Antibody substitutions against a Streptomyces DUF4440 domain-containing protein

Target sequence (possibly one domain of the protein): MSQESEDVNAAIAGELRLMDPAVRASRSLAGALLDPEFVEVGASGRRWTYEEMLSALPGLDGGGADRPRHEPSDMAGEVLGPGLVHLTYETVLDGARARRSSLWRRRAGETAWRMYYHQATPVPAGAGSPDRTPPAPDGPA

Starting antibody Fv: VH: EVQLQQSGAEVVRSGASVKLSCTASGFSINAYIMHWVKQRPEKGLEWIGWINDDQHTNYVPKFQGKATMTADTSSNTAYLQLSSLTSEDTAVYYCNAHDVLDGLAAEYWGQGTLVTVSA VL: DIVMTQSQKFMSTSVGDRVSITCKASQNAPIYFAWYQQKPGQSPKLMIYSASFRNTGVPDRFTGSGSGTDFTLTISNMQSEDLADYFCQQHWDDDLTFGAGTKLELK

Folding the sequences together gives this model.
């Protein structure tokens, strides 16, 4: 397996771990998957920093049986440079679709990959789609 | 070097409780999600629940009230307590550490602990 | 609960064969899907995670595929050390579940 394939797989694994209820319930574990300079722009347009994201994550149910989860699909990755992977994918939550972009970074001399940037762009339900549902608000995630 | 070492086999009376241990060496359980799994020969693998580094837990409903998971970071040990034991609790119990922090996923399993419930 | 169904409890095979083990989930288990191998007297061993990614040290002859509700583990050029029980597992739902297993046996 090529180094680039390993880097993409590591970033995808990290993205999926950040969706794990056990991880999201822990500030320490979730924080270890985020770059200290992390920024997210959610579907609402709200900008989240590292500290804001980690403070908000425990407010979500960390494993309740009925907790809704974004259903990911079409996960794809590309190495943009040494220690830098760009991921794209789509999510569905209660019929609300969003296209997502993440940048994962591994700093020189480290083995850990951390999410540096995430952006969600909602797919409008009224844009000719017969399957539309209202977009759910993005929380931290 | 890197391993999960589980406590030894147990023979316990029906109605009693037992506490199983799972000690990590070569890594800190604080960087992992710890899982417990029950295995009976004819029933396959049954997941019990998870516990994270902040002591937050989740249990499959059938194990709610039956199983209690705890962890002690100072001894690097996860515990599973089983209460009100019946013959249905006779099984091998595995602990499992799922890596959260490093690159490609890694997973460690303990060797399993046989619990035998006697009348 | 998401019920994981492995319709074949036993599969007879020969060294060198291509073997496909299937698993059907009762509802979507997006990418949160794994395959485990277990040999007698041993703990389970993770083979495939996230539906298609080989775990460290797993030979290239093991391939995971599928998404949604239909998943397949394929072993190309089956070797004698591959004779084992194979379990699928989903971790999309908070109630993680395993399939009942498929045991590979020599013809």
């Amino acid at each position: 397996m090529s180094q680039e394939s390993e880097d993409v797989n590591a970033a995808i694994a990290g993205e999926l771990r950040l969706m794990d209820p056990a991880v999201r319930a822990s500030r320490s574990l979730a924080g270890a998957l985020l770059d200290p300079e992390f920024v997210e722009v959610g579907a609402s347009g709200r900008r989240w920093t590292y500290e804001e994201m980690l403070s908000a994550l425990p407010g979500l149910d960390g494993g309740g049986a009925d907790r809704p989860r974004h259903e990911p699909s079409d996960m794809a990755g590309e190495v943009l440079g040494p220690g830098l992977v760009h991921l794209t994918y789509e999510t569905v939550l209660d019929g609300a679709r969003a296209r997502r972009s993440s940048l994962w970074r591994r700093r020189a001399g480290e083995t850990a990959w951390r999410m540096y940037y995430h952006q969600a762009t909602p797919v409008p339900a009224g844009a000719g789609s017969p399957d539309r549902t209202p977009p759910a608000p993005d929380g931290p995630a | 070097e890197v391993q999960l070492q589980q406590s030894g086999a147990e023979v316990v009376r029906s109605g009693a409780s037992v506490k199983l241990s799972c000690t990590a060496s070569g890594f800190s359980i604080n960087a992992y999600i710890m899982h417990w799994v029950k295995q009976r020969p004819e029933k396959g693998l049954e997941w019990i629940g998870w516990i994270n580094d902040d002591q937050h837990t989740n249990y499959v409903p059938k194990f709610q009230g039956k199983a209690t998971m705890t962890a002690d970071t100072s001894s690097n040990t996860a515990y599973l307590q089983l209460s009100s034991l019946t013959s249905e609790d006779t099984a091998v119990y595995y602990c499992n550490a799922h890596d959260v922090l490093d690159g490609l996923a890694a997973e460690y399993w303990g060797q399993g602990t046989l619990v035998t419930v006697s009348a | 609960d998401i019920v994981m169904t492995q319709s074949q409890k036993f599969m007879s095979t020969s060294v060198g064969d291509r073997v496909s083990i299937t698993c059907k989930a009762s509802q979507n288990a997006p990418i949160y899907f794994a395959w485990y191998q277990q040999k007698p007297g041993q703990s389970p061993k993770l083979m495939i995670y996230s539906a298609s990614f080989r775990n460290t040290g797993v030979p290239d002859r093991f391939t995971g595929s599928g998404s949604g509700t239909d998943f397949t583990l394929t072993i190309s050029n089956m070797q004698s050390e591959d004779l084992a029980d194979y379990f699928c597992q989903q971790h999309w739902d908070d109630d993680l579940t395993f399939g009942a297993g498929t045991k590979l046996e020599l013809k």

All structures and binding effects here are computed predictions, not measurements. Numbering is sequential along each chain; H: and L: mark the antibody's heavy and light chains, and unprefixed residues are the target's.

Problem. What is the expected binding outcome of H:H56K/L:Y32F?

Solution. Improved binding is predicted. In CDR-H2, H:Lys56 keeps the histidine's packing on Ala25 and adds a hydrogen bond to its backbone, plausibly through its long reach. In CDR-L1, L:Phe32 gives up the tyrosine's hydrogen bond to the Leu16 backbone but still rests on Leu16 and Pro72. Either substitution could be responsible, and both enter the incumbent, the best design so far.

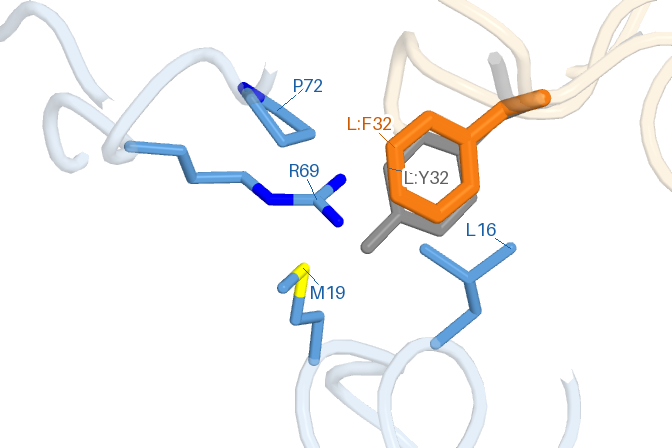
L:Y32F beside Leu16, Met19, Arg69 and Pro72, with the old side chain gray, the new one orange and target residues blue. These views use one predicted model apiece and draw its polar contacts as dashes; the text counts only contacts that most of the models share.

Problem. Could H:D102S boost predicted affinity for the target?

Solution. Yes, it is predicted to boost binding. This CDR-H3 position loses its backbone hydrogen bond to Arg17 and keeps no stable contact, while neighboring H:Leu101 gains packing on Leu33. The loop may settle better, though the contacts explain little. H:Ser102 joins the incumbent.

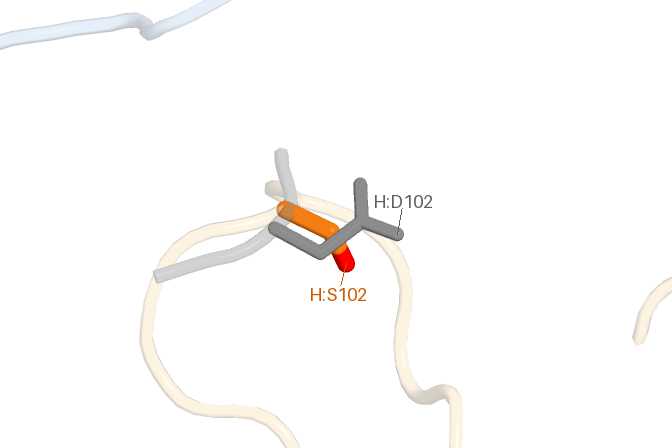
H:D102S, with no target residue near enough to draw.

Problem. Is the modeled interaction likely to be reinforced by H:N52I/L:I31L?

Solution. No, it is predicted to be much undermined. H:Ile52 in CDR-H2 trades a hydrogen bond to the Ala22 backbone for packing on Ala22, Ala25, Ser26 and Leu29. L:Leu31 in CDR-L1 extends from Leu16 to Pro72 and Met75. Meanwhile H:Asp53 and H:Lys56 lose packing, so the extra nonpolar surface may not repay a disturbed CDR-H2. The incumbent stays.

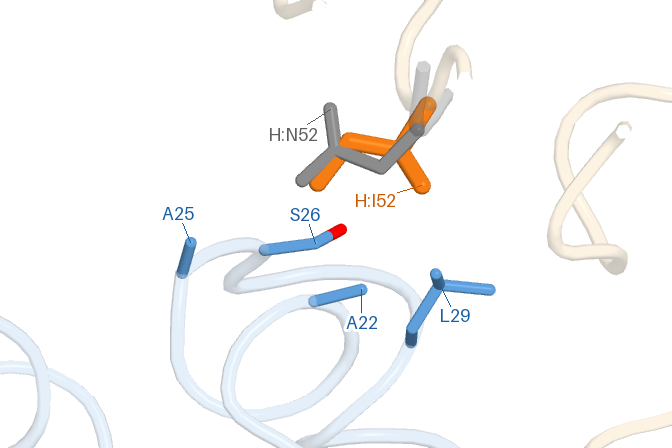
H:N52I beside Ala22, Ala25, Ser26 and Leu29.

Problem. True or false: H:I33F/L:W92D strengthens predicted binding.

Solution. False; predicted binding gets far weaker. In the incumbent, H:Ile33 of CDR-H1 fits against Ala22 and Val23, and L:Trp92 of CDR-L3 covers Arg69, Glu71 and Pro72. The candidate has no reliable modeled pose, so crowding by the ring or repulsion between the aspartate and Glu71 can only be conjectured. Neither is kept.

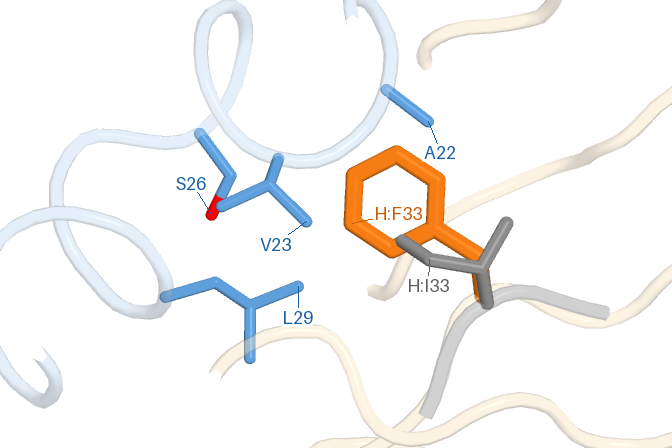
H:I33F laid onto the earlier design's pose, near Ala22, Val23, Ser26 and Leu29.

Problem. What is the expected binding outcome of H:G103T/H:L104R/L:W92E?

Solution. Greatly diminished binding is expected. In CDR-H3, H:Thr103 packs on Ala10 and Trp113, and H:Arg104 forms a salt bridge with Glu6, where the old residues contributed little. L:Glu92 pairs with Arg69 but abandons Glu71 and Pro72, and CDR-L1 loses contacts with both. New salt bridges need not mean a better design, perhaps because charges are costly to strip of water. The incumbent stands.

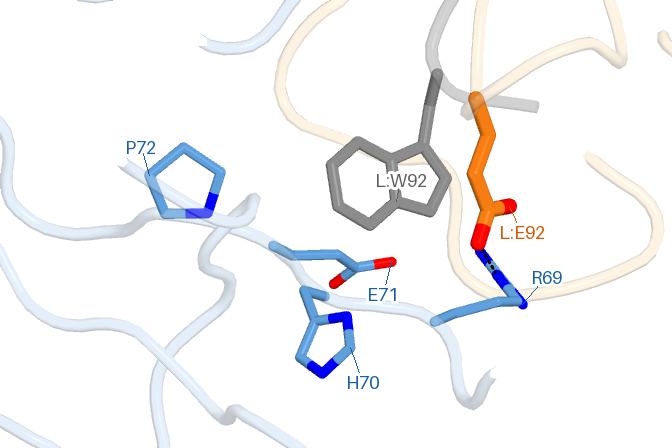
L:W92E beside Arg69, His70, Glu71 and Pro72.

Problem. Could L:P30S boost predicted affinity?

Solution. No, predicted binding stays about level. The CDR-L1 serine keeps the proline's contact with Glu71 but not Pro72. L:Ile31 picks up Pro72 as L:Trp92 releases it, and backbone hydrogen bonds to Arg17 and Arg69 appear elsewhere. Gains and losses seem to cancel, and the proline remains.

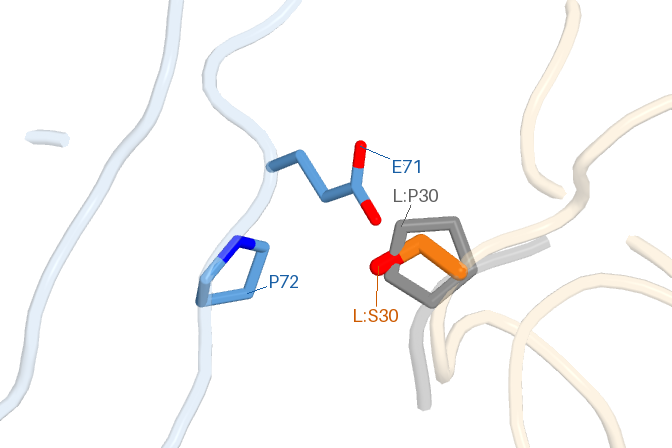
L:P30S beside Glu71 and Pro72.

Problem. Is the modeled interaction likely to be reinforced by H:A31T/H:D53R?

Solution. No, it is predicted to be severely undermined, and no dependable pose emerges. H:Ala31 in CDR-H1 only grazes Leu29, whereas H:Asp53 packs on it and hydrogen-bonds to Ser26. A long cation may suit that site poorly, although the threonine cannot be cleared. Both are dropped.

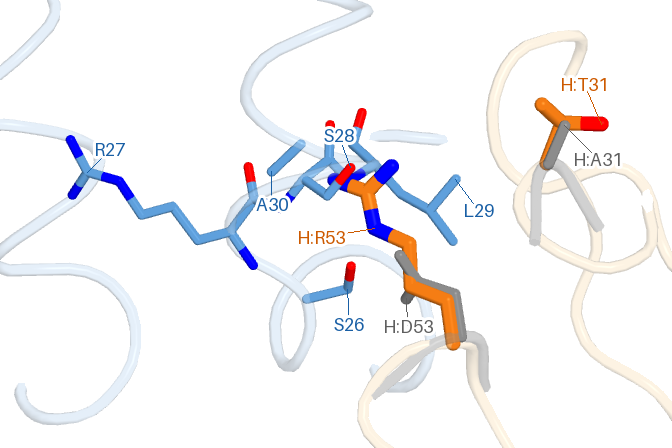
H:D53R and H:A31T laid onto the earlier design's pose, near Ser26, Arg27, Ser28 and Leu29.

Problem. True or false: H:I33L/L:F32L strengthens predicted binding.

Solution. False; predicted binding falls sharply. H:Leu33 keeps Ala22 but loses Val23, and L:Leu32 keeps Leu16 but loses Met19 and Pro72. H:Leu101 also leaves Leu33, while L:Asp94 gains a salt bridge with Arg69. Both substitutions preserve hydrophobicity, which suggests that shape matters too. The incumbent holds.

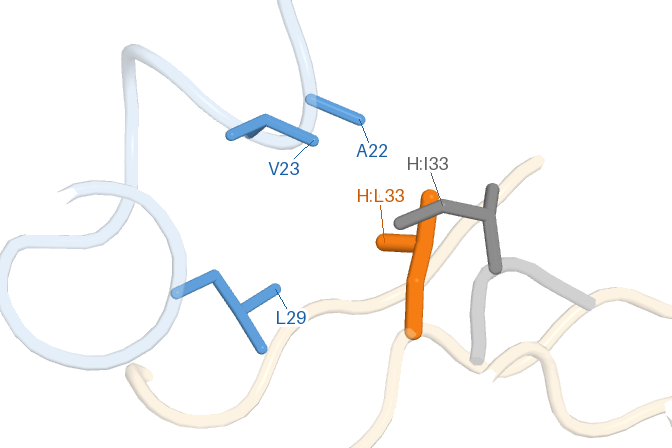
H:I33L beside Ala22, Val23 and Leu29.

Problem. What is the expected binding outcome of H:G103L/L:N28D/L:F32V?

Solution. Diminished binding is predicted. H:Leu103 gains packing on Ala10, Gly14 and Arg17. In CDR-L1, however, L:Asp28 loses the asparagine's hydrogen bond to Glu71, a like charge, and the short L:Val32 no longer holds Leu16, Met19 or Pro72. That loop's retreat plausibly outweighs the gain. None is retained.

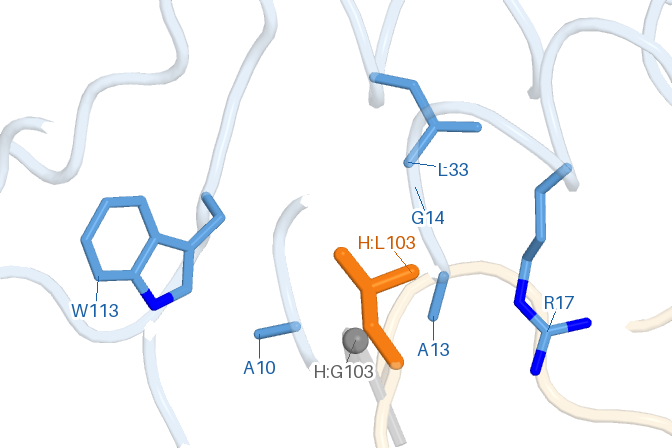
H:G103L beside Ala10, Ala13, Gly14, Arg17, Leu33 and Trp113.

Problem. Could H:L104R/L:I31L/L:W92S boost predicted affinity?

Solution. Yes, it is expected to boost binding. H:Arg104 merely brushes Ala13, while L:Leu31 adds Pro72 and Met75 to its Leu16 contact. L:Ser92 surrenders the tryptophan's packing and backbone hydrogen bond, and CDR-L1 lets go of Glu71, but L:Asp93 now packs on Pro21 and Arg69. The small serine may give CDR-L3 room to resettle, though credit cannot be divided. All three enter the incumbent, including two seen in unsuccessful combinations.

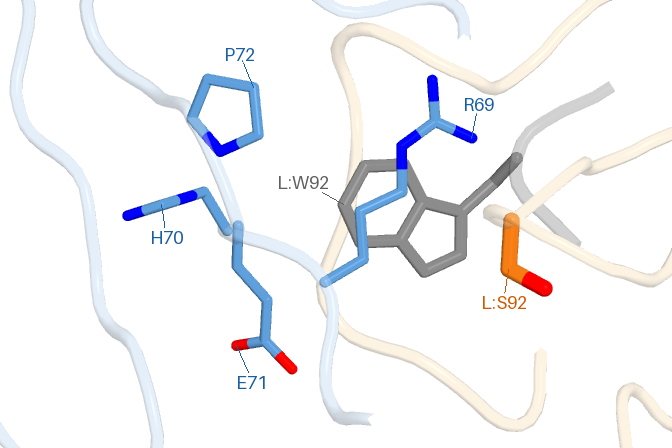
L:W92S beside Arg69, His70, Glu71 and Pro72.

Problem. Is the modeled interaction likely to be reinforced by L:D94N?

Solution. No, it is predicted to stay much as it is. The CDR-L3 aspartate skims Gly64, Ala65 and Asp66, and the asparagine skims Pro21. Charge appears to matter little at so marginal a position, and the aspartate stays.

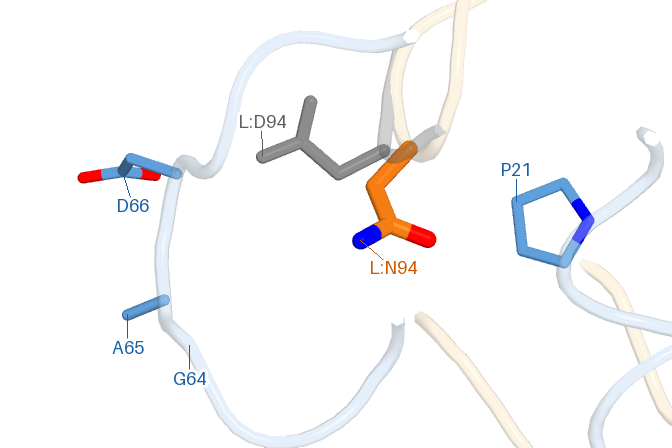
L:D94N near Pro21, Gly64, Ala65 and Asp66.

Problem. True or false: H:A31L/L:S50F/L:H91D strengthens predicted binding.

Solution. False; predicted binding gets weaker. H:Leu31 hardly reaches Leu29, like the alanine before it. Two other marginal positions become engaged: L:Asp91 in CDR-L3 forms a salt bridge with Arg69, and L:Phe50 in CDR-L2 packs on Leu16 and Pro72. But L:Leu31 loses those two residues and Met75, suggesting that the ring displaces a useful neighbor. The incumbent is unchanged.

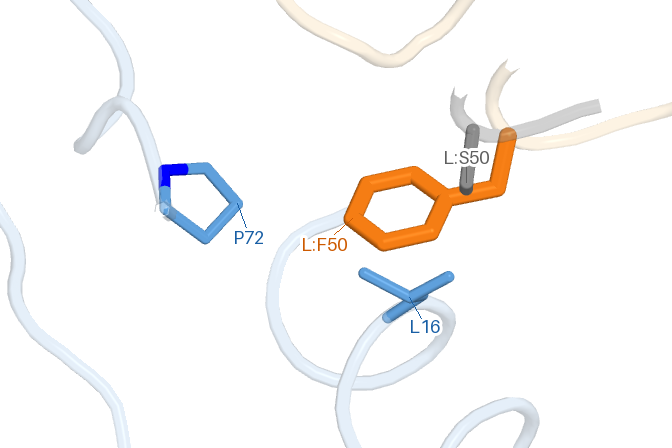
L:S50F beside Leu16 and Pro72.

Problem. What is the expected binding outcome of H:N52G/L:F32W/L:D93N?

Solution. Greatly diminished binding is predicted, with no trustworthy pose. Glycine removes the side chain that bonds to Ala22, tryptophan enlarges a ring already set among Leu16, Met19, Arg69 and Pro72, and asparagine removes the charge that pairs L:Asp93 with Arg69. Any could be at fault, and none is kept.

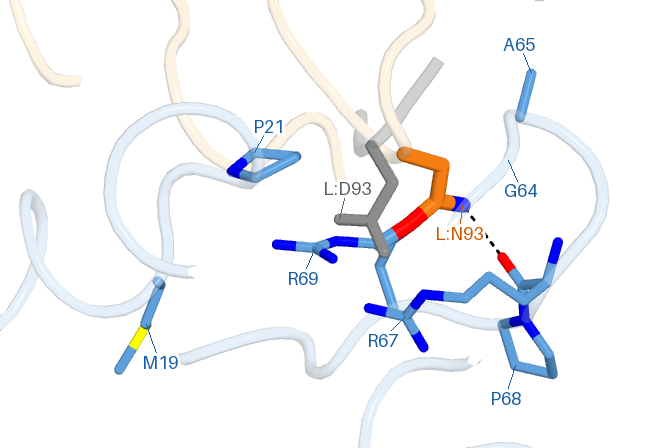
L:D93N near Met19, Pro21, Arg67 and Arg69.

Problem. Could H:V100N boost predicted affinity?

Solution. No, it is predicted to reduce binding a great deal. The CDR-H3 valine packs on Arg17, Val23 and Leu29; asparagine retains only Arg17, and H:Leu101 slips off Leu33. This lone substitution implies that the hydrophobic patch is a poor home for a polar amide. Valine remains.

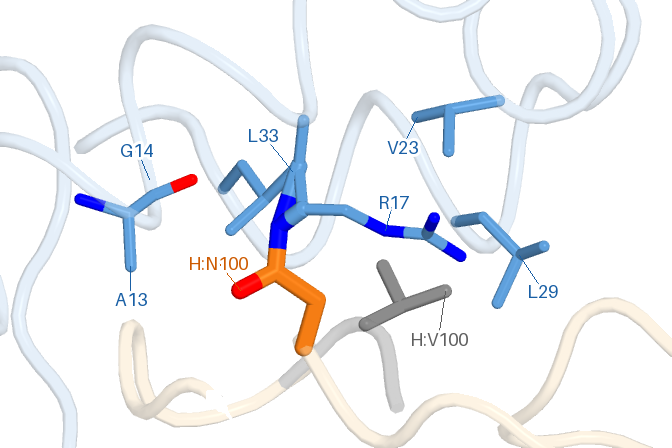
H:V100N near Arg17, Val23, Leu29 and Leu33.

Problem. Is the modeled interaction likely to be reinforced by H:N52D/H:A106G/L:S92Y?

Solution. No, it is expected to be badly undermined. L:Tyr92 gains hydrogen bonds to Arg69 and His70 and packs on both and Glu71, while H:Gly106 in CDR-H3 stays peripheral to Arg17. H:Asp52, lacking the amide donor, loses the bond to Ala22's backbone, and H:Trp50 and L:Asp93 leave Pro21. Those losses may dominate. The incumbent stays.

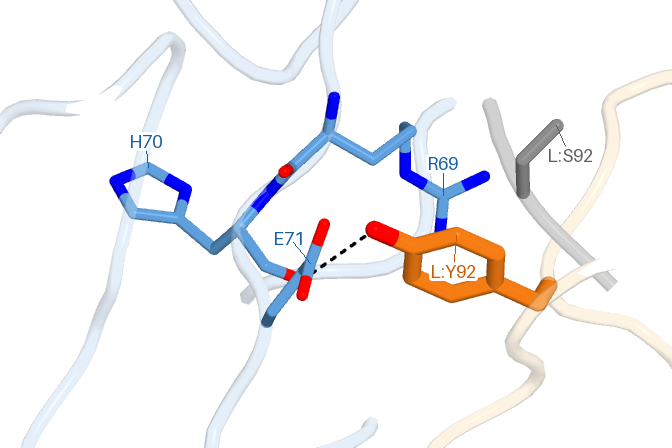
L:S92Y beside Arg69, His70 and Glu71.

Problem. True or false: H:N52T/H:L101A strengthens predicted binding.

Solution. False; predicted binding is much weaker. H:Thr52 rests on Ser26 without bonding to Ala22, and H:Ala101 is too short to reproduce leucine's packing on Leu29, Ala32 and Leu33. New hydrogen bonds elsewhere, to Ser28 and Arg17, apparently cannot compensate. Neither is adopted.

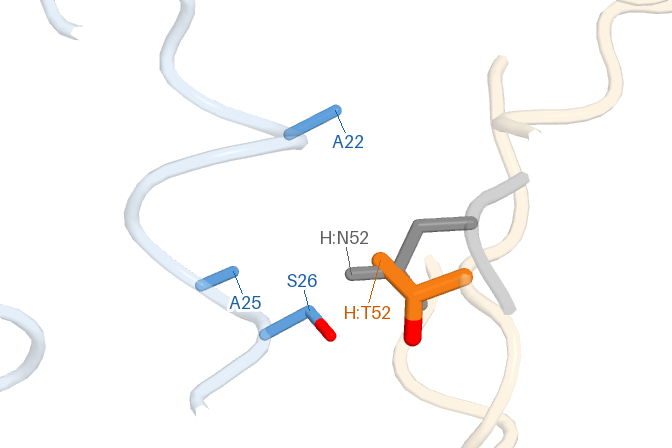
H:N52T beside Ala22, Ala25 and Ser26.

The best design overall carries H:H56K/H:D102S/H:L104R/L:I31L/L:Y32F/L:W92S. It is predicted to bind far better than the start, with a confidently modeled interface.

Final sequence: VH: EVQLQQSGAEVVRSGASVKLSCTASGFSINAYIMHWVKQRPEKGLEWIGWINDDQKTNYVPKFQGKATMTADTSSNTAYLQLSSLTSEDTAVYYCNAHDVLSGRAAEYWGQGTLVTVSA VL: DIVMTQSQKFMSTSVGDRVSITCKASQNAPLFFAWYQQKPGQSPKLMIYSASFRNTGVPDRFTGSGSGTDFTLTISNMQSEDLADYFCQQHSDDDLTFGAGTKLELK

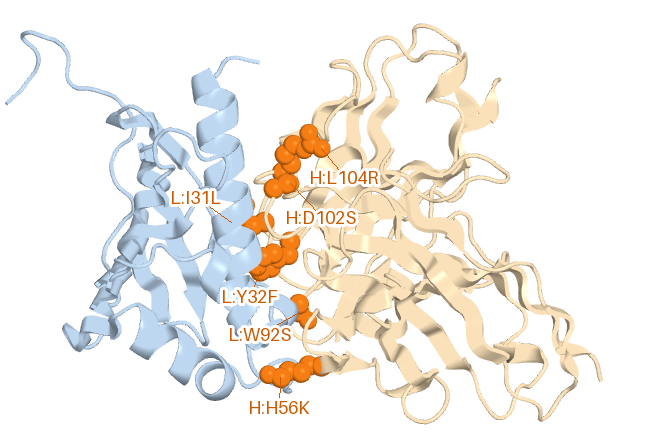
The final complex, with the target pale blue, the binder pale orange and side chains that differ from the start as orange spheres.

The predictions favor well-fitted nonpolar side chains on two target patches. H:Val100 and H:Leu101 cover Val23, Leu29, Ala32 and Leu33, with H:Ile33 and H:Trp50 alongside on Ala22. L:Leu31 and L:Phe32 cover Leu16, Met19, Pro72 and Met75.

They also favor precisely placed polar groups: H:Asn52 and H:Lys56 bonding to the backbone of Ala22 and Ala25, H:Asp53 to Ser26, and L:Asp93 pairing with Arg69. Serine suits H:102, and suffices at L:92.

The clearest thing to avoid is a polar amide at H:100. Replacing H:Asn52 or H:Ile33, resizing L:Phe32, adding bulk at L:50 and placing an acid at L:91 or L:92 also accompanied weaker predicted binding, though always alongside other substitutions. Added contacts seem worthwhile only when the central packing and hydrogen bonds survive.